Q: The target is the ribonuclease P protein component from Actinomycetes.

Target sequence: MLSAAHRLRDGATFREAIRRGRRAGRQTLVVHLLVGEPVASQPARVGFVVSRAVGNAVIRNQVKRRLRHLAREHVSSLPGSAVLVVRALPPAANASAAELARDLERCLLRVGAEVTG

Starting minibinder: EKSAHVFDKDGDMVLDLYMVVDEDGEGYGFMEIGFSPKINEELLEKAKKALKKAVEEAEKEIDNKEFVEELKKKVKEAVKEMEKAVEENKKANQ

Computed backbone of the complex, before any changes:
């Protein structure tokens, strides 16, 4: 799935990406992308937020797992200094994989992640 | 864990209010407001209404007074930035 080198677990870095990153949202999710000063050979990092409003713990873990799977397909396209945070919205609980994928791709395009590669 | 969102006719988010209240009493709280730079007058009015409602709900439901005052400050700042963006977009369309 998503390797440990690409996982964001630090709360301060989560908040910085949300506070200072470029933001785009669709019905099922919001994306935050923060690109810092380049640091050689540093991998991009991805974090996920699934609030209690999305559902119970089983549902939240399912949504998080689906988003990790989808994000893996994009992480190698991100700049090495990038921090990507994906926040699930309540409609994500009942969204199809295709809907989540479309929303993620649209958001990544809007924050410039796919253009800058 | 409160949020407010406004979407345009294409389904792209125009306003995003995200906040987390630390209910365990550790003092950790977080809030941010973002909006699309392509916001127009109609969407601005919807955004202001959504933010006003979110503040009113926070005042009733959140015991952390300092957190609520910071929310009000961020909402005021966000409204100013959105009003500026709407005015700039008007000039671009003239």
């Amino acid at each position: 799935m998503l390797s440990a080198a690409h996982r964001l677990r630090d709360g301060a870095t989560f908040r910085e990406a949300i506070r200072r990153g470029r933001r785009a949202g669709r019905q099922t999710l919001v994306v935050h992308l923060l690109v810092g000063e380049p640091v050689a050979s540093q991998p991009a990092r991805v974090g996920f937020v699934v609030s209690r409003a999305v559902g119970n713990a089983v549902i939240r873990n399912q949504v998080k797992r689906r988003l990790r799977h989808l994000a893996r397909e994009h992480v190698s396209s991100l700049p090495g200094s990038a921090v990507l945070v994906v926040r699930a919205l309540p409609p994500a609980a009942n969204a199809s994989a295709a809907e989540l994928a479309r929303d993620l791709e649209r958001c990544l395009l809007r924050v410039g992640a796919e253009v800058t590669g | 864990e409160k949020s407010a969102h406004v979407f345009d006719k294409d389904g792209d988010m125009v306003l995003d209010l995200y906040m987390v209240v630390d209910e365990d009493g550790e003092g950790y709280g977080f809030m941010e407001i973002g909006f699309s730079p392509k916001i127009n007058e109609e969407l601005l009015e919807k955004a202001k209404k959504a933010l006003k409602k979110a503040v009113e709900e926070a005042e009733k439901e959140i015991d952390n007074k300092e957190f609520v005052e910071e929310l009000k400050k961020k909402v005021k700042e966000a409204v100013k930035e959105m009003e500026k963006a709407v005015e700039e977009n008007k000039k671009a369309n003239q």

A: Every structure and binding outcome here is predicted, not measured.

Q: The first variant changes binder Tyr18 to Gln and Glu32 to Asn. Both original residues touch target Ile18; the tyrosine also meets target Arg87, and the glutamate forms a salt bridge with target Arg19. Which binds more tightly, variant or parent sequence?

A: The parent sequence is predicted to. Gln18 hydrogen-bonds to target Arg87 and Asn32 to target Arg23, but that may not repay the lost ring packing and salt bridge. Neither edit can be blamed alone.

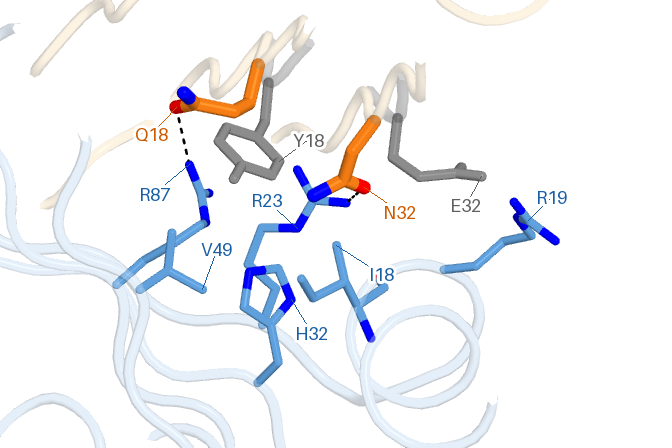
Tyr18 to Gln and Glu32 to Asn, with old side chains gray, new ones orange and target residues, including Ile18, Arg19, Arg23 and Arg87, blue. Dashes in these pictures mark polar contacts in a single prediction; a bond that most other predictions lack is treated as absent in the text.

Q: Binder Asp10 hydrogen-bonds through its backbone to target Arg26, while Ile33 grazes target Arg23. Would Asp10 to Gln with Ile33 to Met strengthen the grip?

A: No, the modelled grip weakens. Both contacts persist, but binder Glu32 loses its salt bridge to target Arg19. Removing negative charge near this arginine-rich surface may also hurt.

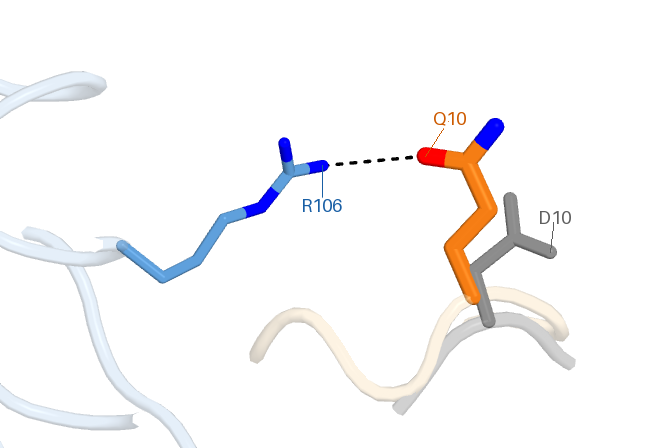
Asp10 to Gln, with target Arg106.

Q: Binder Glu32 lies against target Ile18 and pairs with target Arg19. What is the effect of Glu32 to Arg?

A: Negative, by prediction. The variant has no reliable placement on the target, plausibly because the target's arginines repel the added positive charge.

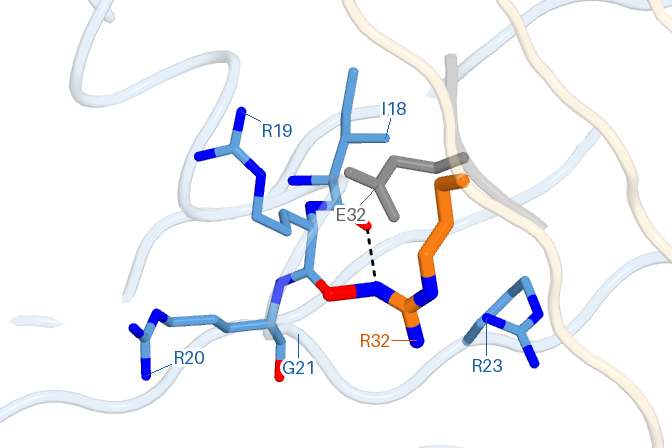
Glu32 to Arg, with target Ile18, Arg19 and Arg23.

Q: Binder Met13 rests on target Gly25 and Val30, sharing a backbone hydrogen bond with that glycine; binder Tyr28 has no lasting contact. Is Met13 to His with Tyr28 to Glu an upgrade?

A: No, it is a predicted downgrade, and the bound arrangement is uncertain. Histidine may be a poor substitute for a flexible, nonpolar chain, though either edit could be responsible.

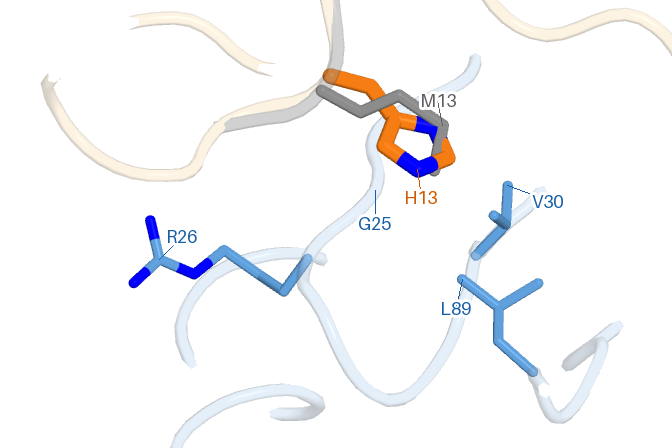
Met13 to His, with target Gly25, Arg26, Val30 and Leu89.

Q: Does Met13 to Trp alone, at that same contact with target Gly25 and Val30, tend to improve or spoil binding?

A: It is predicted to spoil it badly. No convincing complex emerges. The bulky ring probably cannot fit where the two backbones come together.

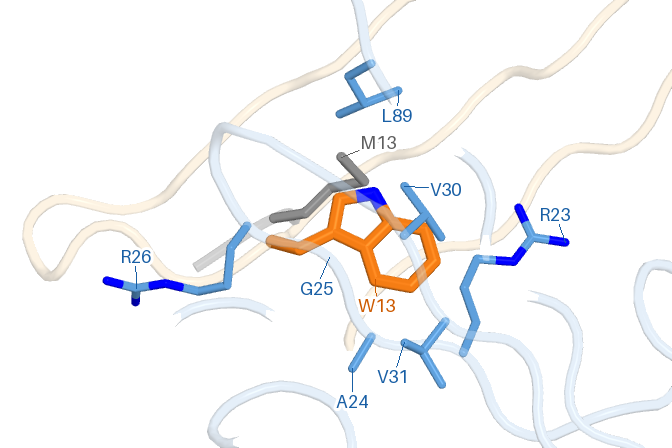
Met13 to Trp laid onto the parent sequence's pose, with target Arg23, Gly25 and Val30.

Q: Binder Asp12, in a loop, forms salt bridges with target Arg26, Arg106 and Arg110. Does binding rise after Asp12 to Trp?

A: No, computed binding falls sharply, with no dependable pose. A small acid likely suits this cluster of positive charges, which a large neutral ring cannot balance.

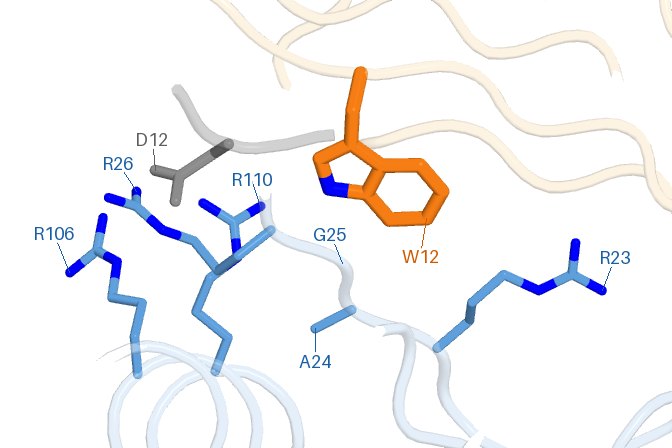
Asp12 to Trp laid onto the parent sequence's pose, with target Arg26, Arg106 and Arg110.

Q: Binder Asp16 pairs with target Arg23 and Arg87, and its backbone hydrogen-bonds to the former. Met13 covers target Gly25 and Val30. Which binds more tightly, the parent sequence or a variant with Met13 to Asp and Asp16 to Trp?

A: The parent sequence, by a wide predicted margin. The variant cannot be placed with confidence. It plausibly sacrifices both nonpolar packing and charge pairing.

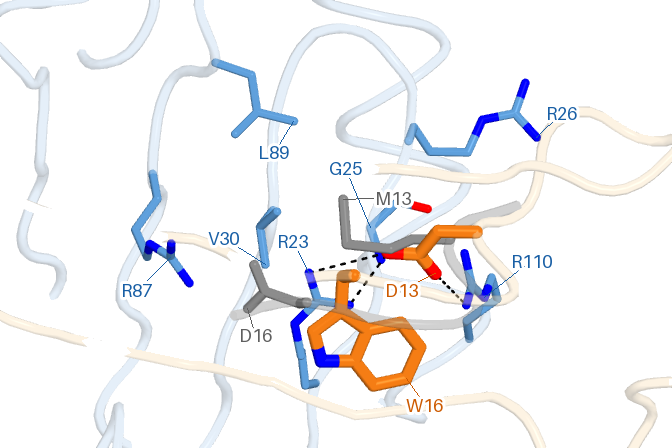
Met13 to Asp and Asp16 to Trp, with target Arg23, Gly25, Val30 and Arg87.

Q: Binder His5 leans on target Leu89, and Gly34 just brushes target Arg23. Would His5 to Asp with Gly34 to His strengthen the grip?

A: No, the expected grip is weaker. His34 gains packing and a hydrogen bond with target Arg23, but Asp5 holds no stable contact. Binder Asp16 also loses its backbone bond to target Arg23, and Glu32 its packing against target Ile18, so the new contact may come at its neighbours' expense.

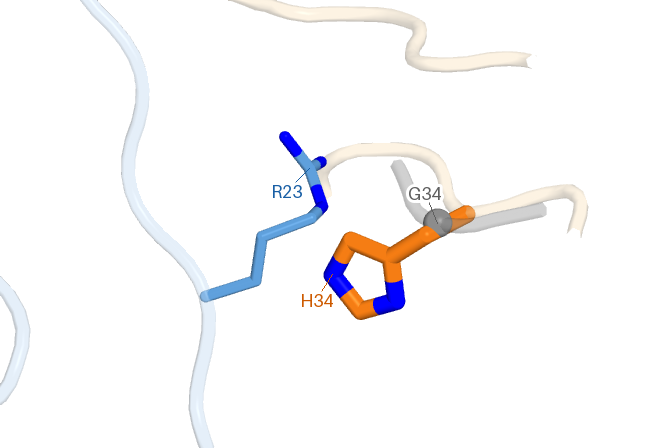
Gly34 to His, with target Arg23.

Q: Binder Gly11 skims target Gly25, Arg26 and Gln27, while Asp16 bridges target Arg23 and Arg87. What is the effect of Gly11 to Glu with Asp16 to Trp?

A: Strongly negative in the prediction, with no trustworthy pose. Losing the aspartate's salt bridges is a likely cause, though the loop may also need glycine's flexibility.

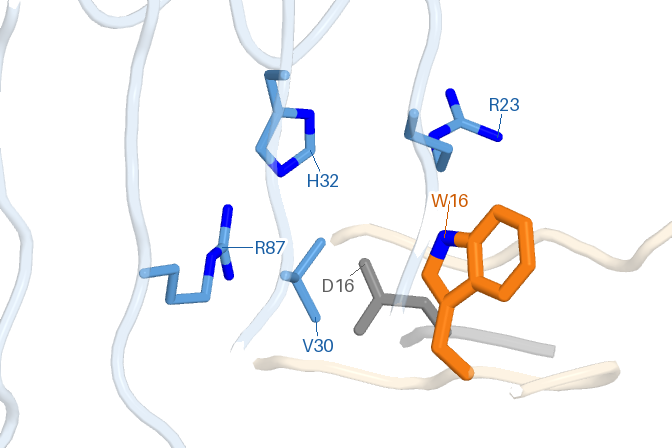
Asp16 to Trp, with target Arg23, Val30, His32 and Arg87.

Q: Binder Phe30, on the third strand, sits against Arg15 and Ile18 of a target helix. Is Phe30 to Tyr an upgrade?

A: No, it is a computed downgrade. Tyrosine touches the same residues, so the contacts do not explain the difference.

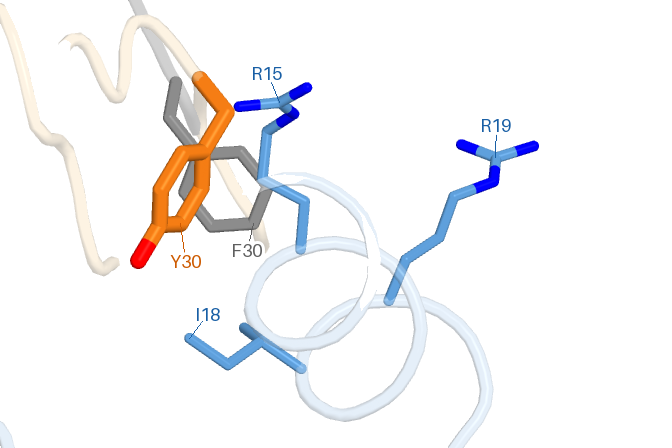
Phe30 to Tyr, with target Arg15, Ile18 and Arg19.

Q: Binder Glu1 touches target Ser51 and hydrogen-bonds to the backbone of target Arg52. Does Glu1 to Asp tend to improve or spoil binding?

A: It improves predicted binding, and this variant becomes the parent sequence. The shorter acid stays against target Ser51 but drops the hydrogen bond, which leaves the gain without a clear explanation.

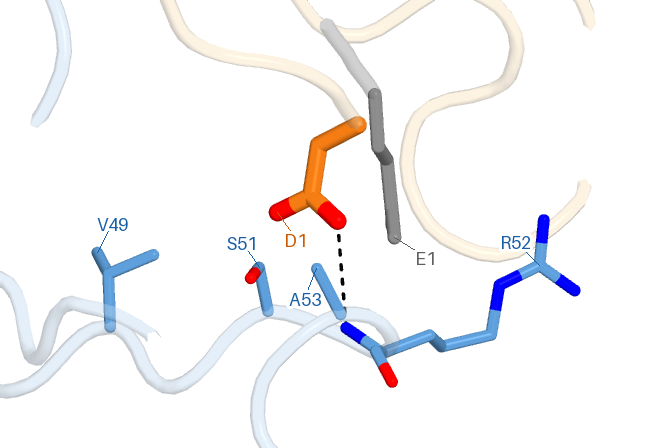
Glu1 to Asp, with target Ser51 and Arg52.

Q: Binder Met13 meets target Gly25 and Val30, and Phe30 now meets target Arg15, Ile18 and Arg19. Does binding rise after Met13 to Tyr with Phe30 to Asp?

A: No, modelled binding falls steeply, and the binder's position is unresolved. One edit may crowd the backbone contact while the other strips packing from the target helix.

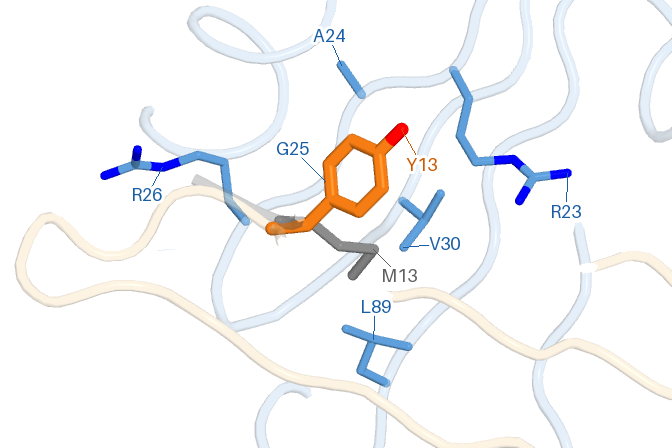
Met13 to Tyr, with target Arg23, Gly25 and Val30.

Q: On the binder's second strand, Asp16 pairs with target Arg23 and Arg87, and Tyr18 lies on target Ile18 and Arg87. With Asp16 to Leu and Tyr18 to Leu, does the variant or the parent sequence bind more tightly?

A: The predictions favor the parent sequence by far and give the variant no reliable pose. Leucine offers neither a negative charge nor a flat ring, both probably useful beside target Arg87.

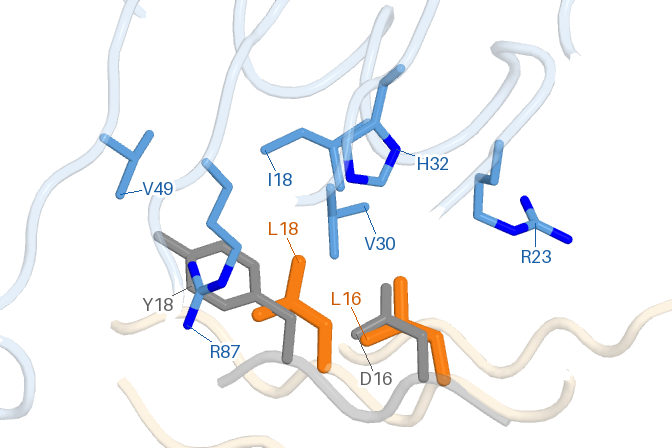
Asp16 to Leu and Tyr18 to Leu, with target Ile18, Arg23 and Arg87.

Q: Would binder Tyr18 to Phe alone, at that contact with target Ile18 and Arg87, strengthen the grip?

A: No, it weakens the predicted grip. The ring keeps both partners and adds target Val49, but binder Phe30 loses touch with target Arg19. The hydroxyl may help position the ring or suit its polar surroundings.

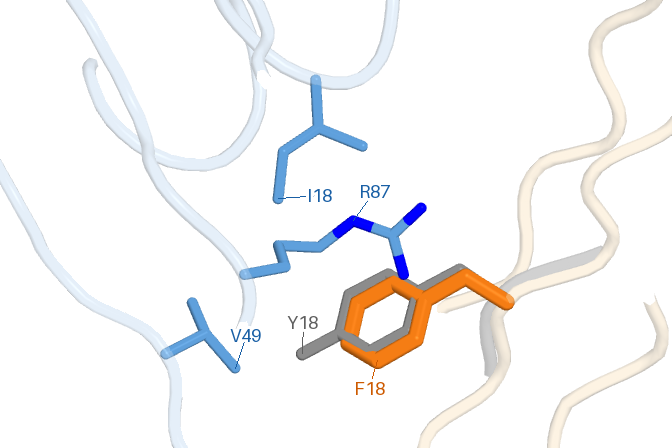
Tyr18 to Phe, with target Ile18, Val49 and Arg87.

Q: Binder Tyr28 sits in a loop without consistent target contact. What is the effect of Tyr28 to Lys?

A: Positive, as computed, so it joins the parent sequence. Lys28 only grazes target Arg15, which does not account for the improvement.

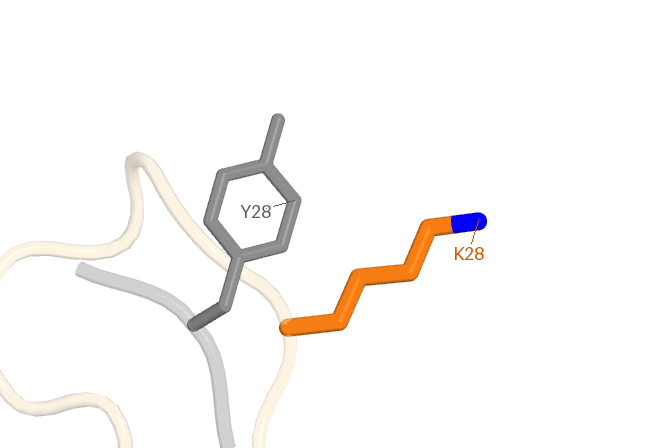
Tyr28 to Lys, with no target residue close enough to draw.

Q: Binder Val21 has no regular target partner, while Glu32 touches target Ile18 and pairs with target Arg19. Is Val21 to Pro with Glu32 to Ser an upgrade?

A: Yes, a predicted upgrade, and both edits carry forward. Ser32 hydrogen-bonds to target Arg23 and the backbone of target Ile18, and binder Asp1 gains a hydrogen bond to target Ser51. These bonds may outweigh the lost salt bridge, or Pro21, still without a partner, may stiffen its loop; the contributions cannot be separated.

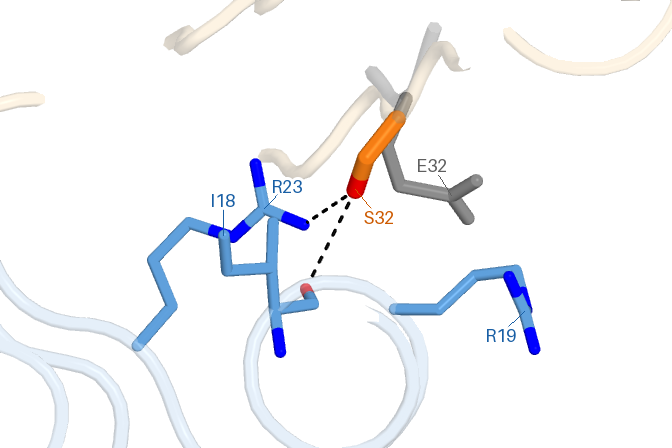
Glu32 to Ser, with target Ile18, Arg19 and Arg23.

Q: Binder Met13 still rests on target Gly25 and Val30. Does binding rise after Met13 to Leu?

A: No, predicted binding stays about flat, so the parent sequence keeps methionine. Leucine preserves the packing and backbone bond and also reaches target Arg23, while binder Asp1 loses its bond to target Ser51. A nonpolar chain of similar size seems sufficient.

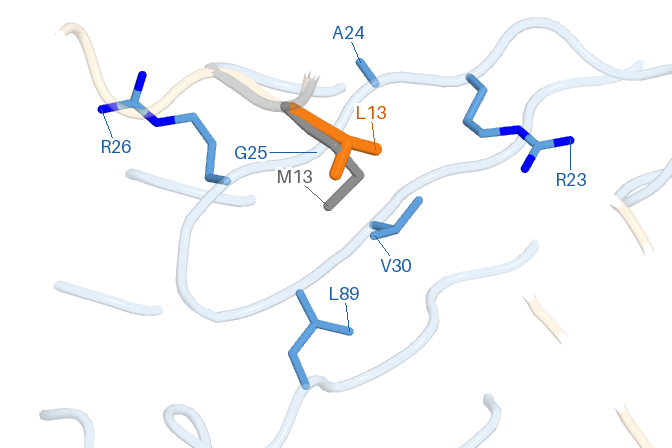
Met13 to Leu, with target Arg23, Gly25 and Val30.

Q: Which design is best overall?

A: The one combining Glu1 to Asp, Val21 to Pro, Tyr28 to Lys and Glu32 to Ser. It is predicted to bind far better than the start, with a confidently modelled interface.

Final sequence: DKSAHVFDKDGDMVLDLYMVPDEDGEGKGFMSIGFSPKINEELLEKAKKALKKAVEEAEKEIDNKEFVEELKKKVKEAVKEMEKAVEENKKANQ

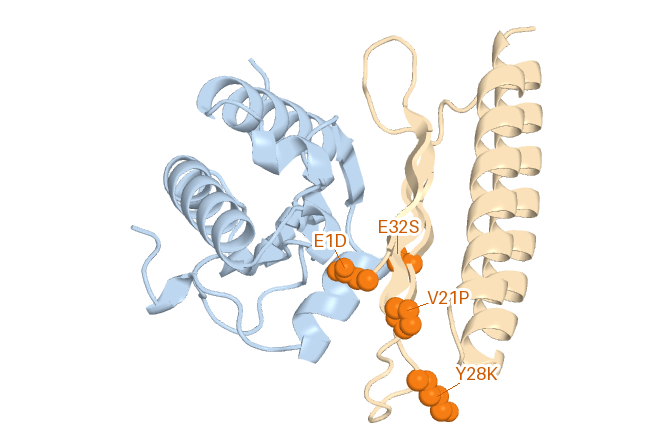
The whole final complex, with the target pale blue, the binder pale orange and side chains that differ from the start as orange spheres.

Q: What does this target want from a binder?

A: The predictions favor small acids facing its arginines: binder Asp12 for target Arg26, Arg106 and Arg110, and probably Asp16, changed only alongside other edits, for target Arg23 and Arg87. They favor methionine or leucine at binder position 13, over target Gly25 and Val30. Around target Ile18 they prefer binder Tyr18 and Phe30, where even removing or adding a hydroxyl costs.

Binder His5, Phe7 and Asp10 add contacts with target Leu89, Gln27 and Arg26. Aspartate is favored at binder position 1, lysine at 28, and a small hydrogen-bonding serine at 32 together with proline at 21. The predictions argue against bulky rings at binder positions 12 and 13, arginine at 32 and, less certainly, hydrophobic replacements at 16.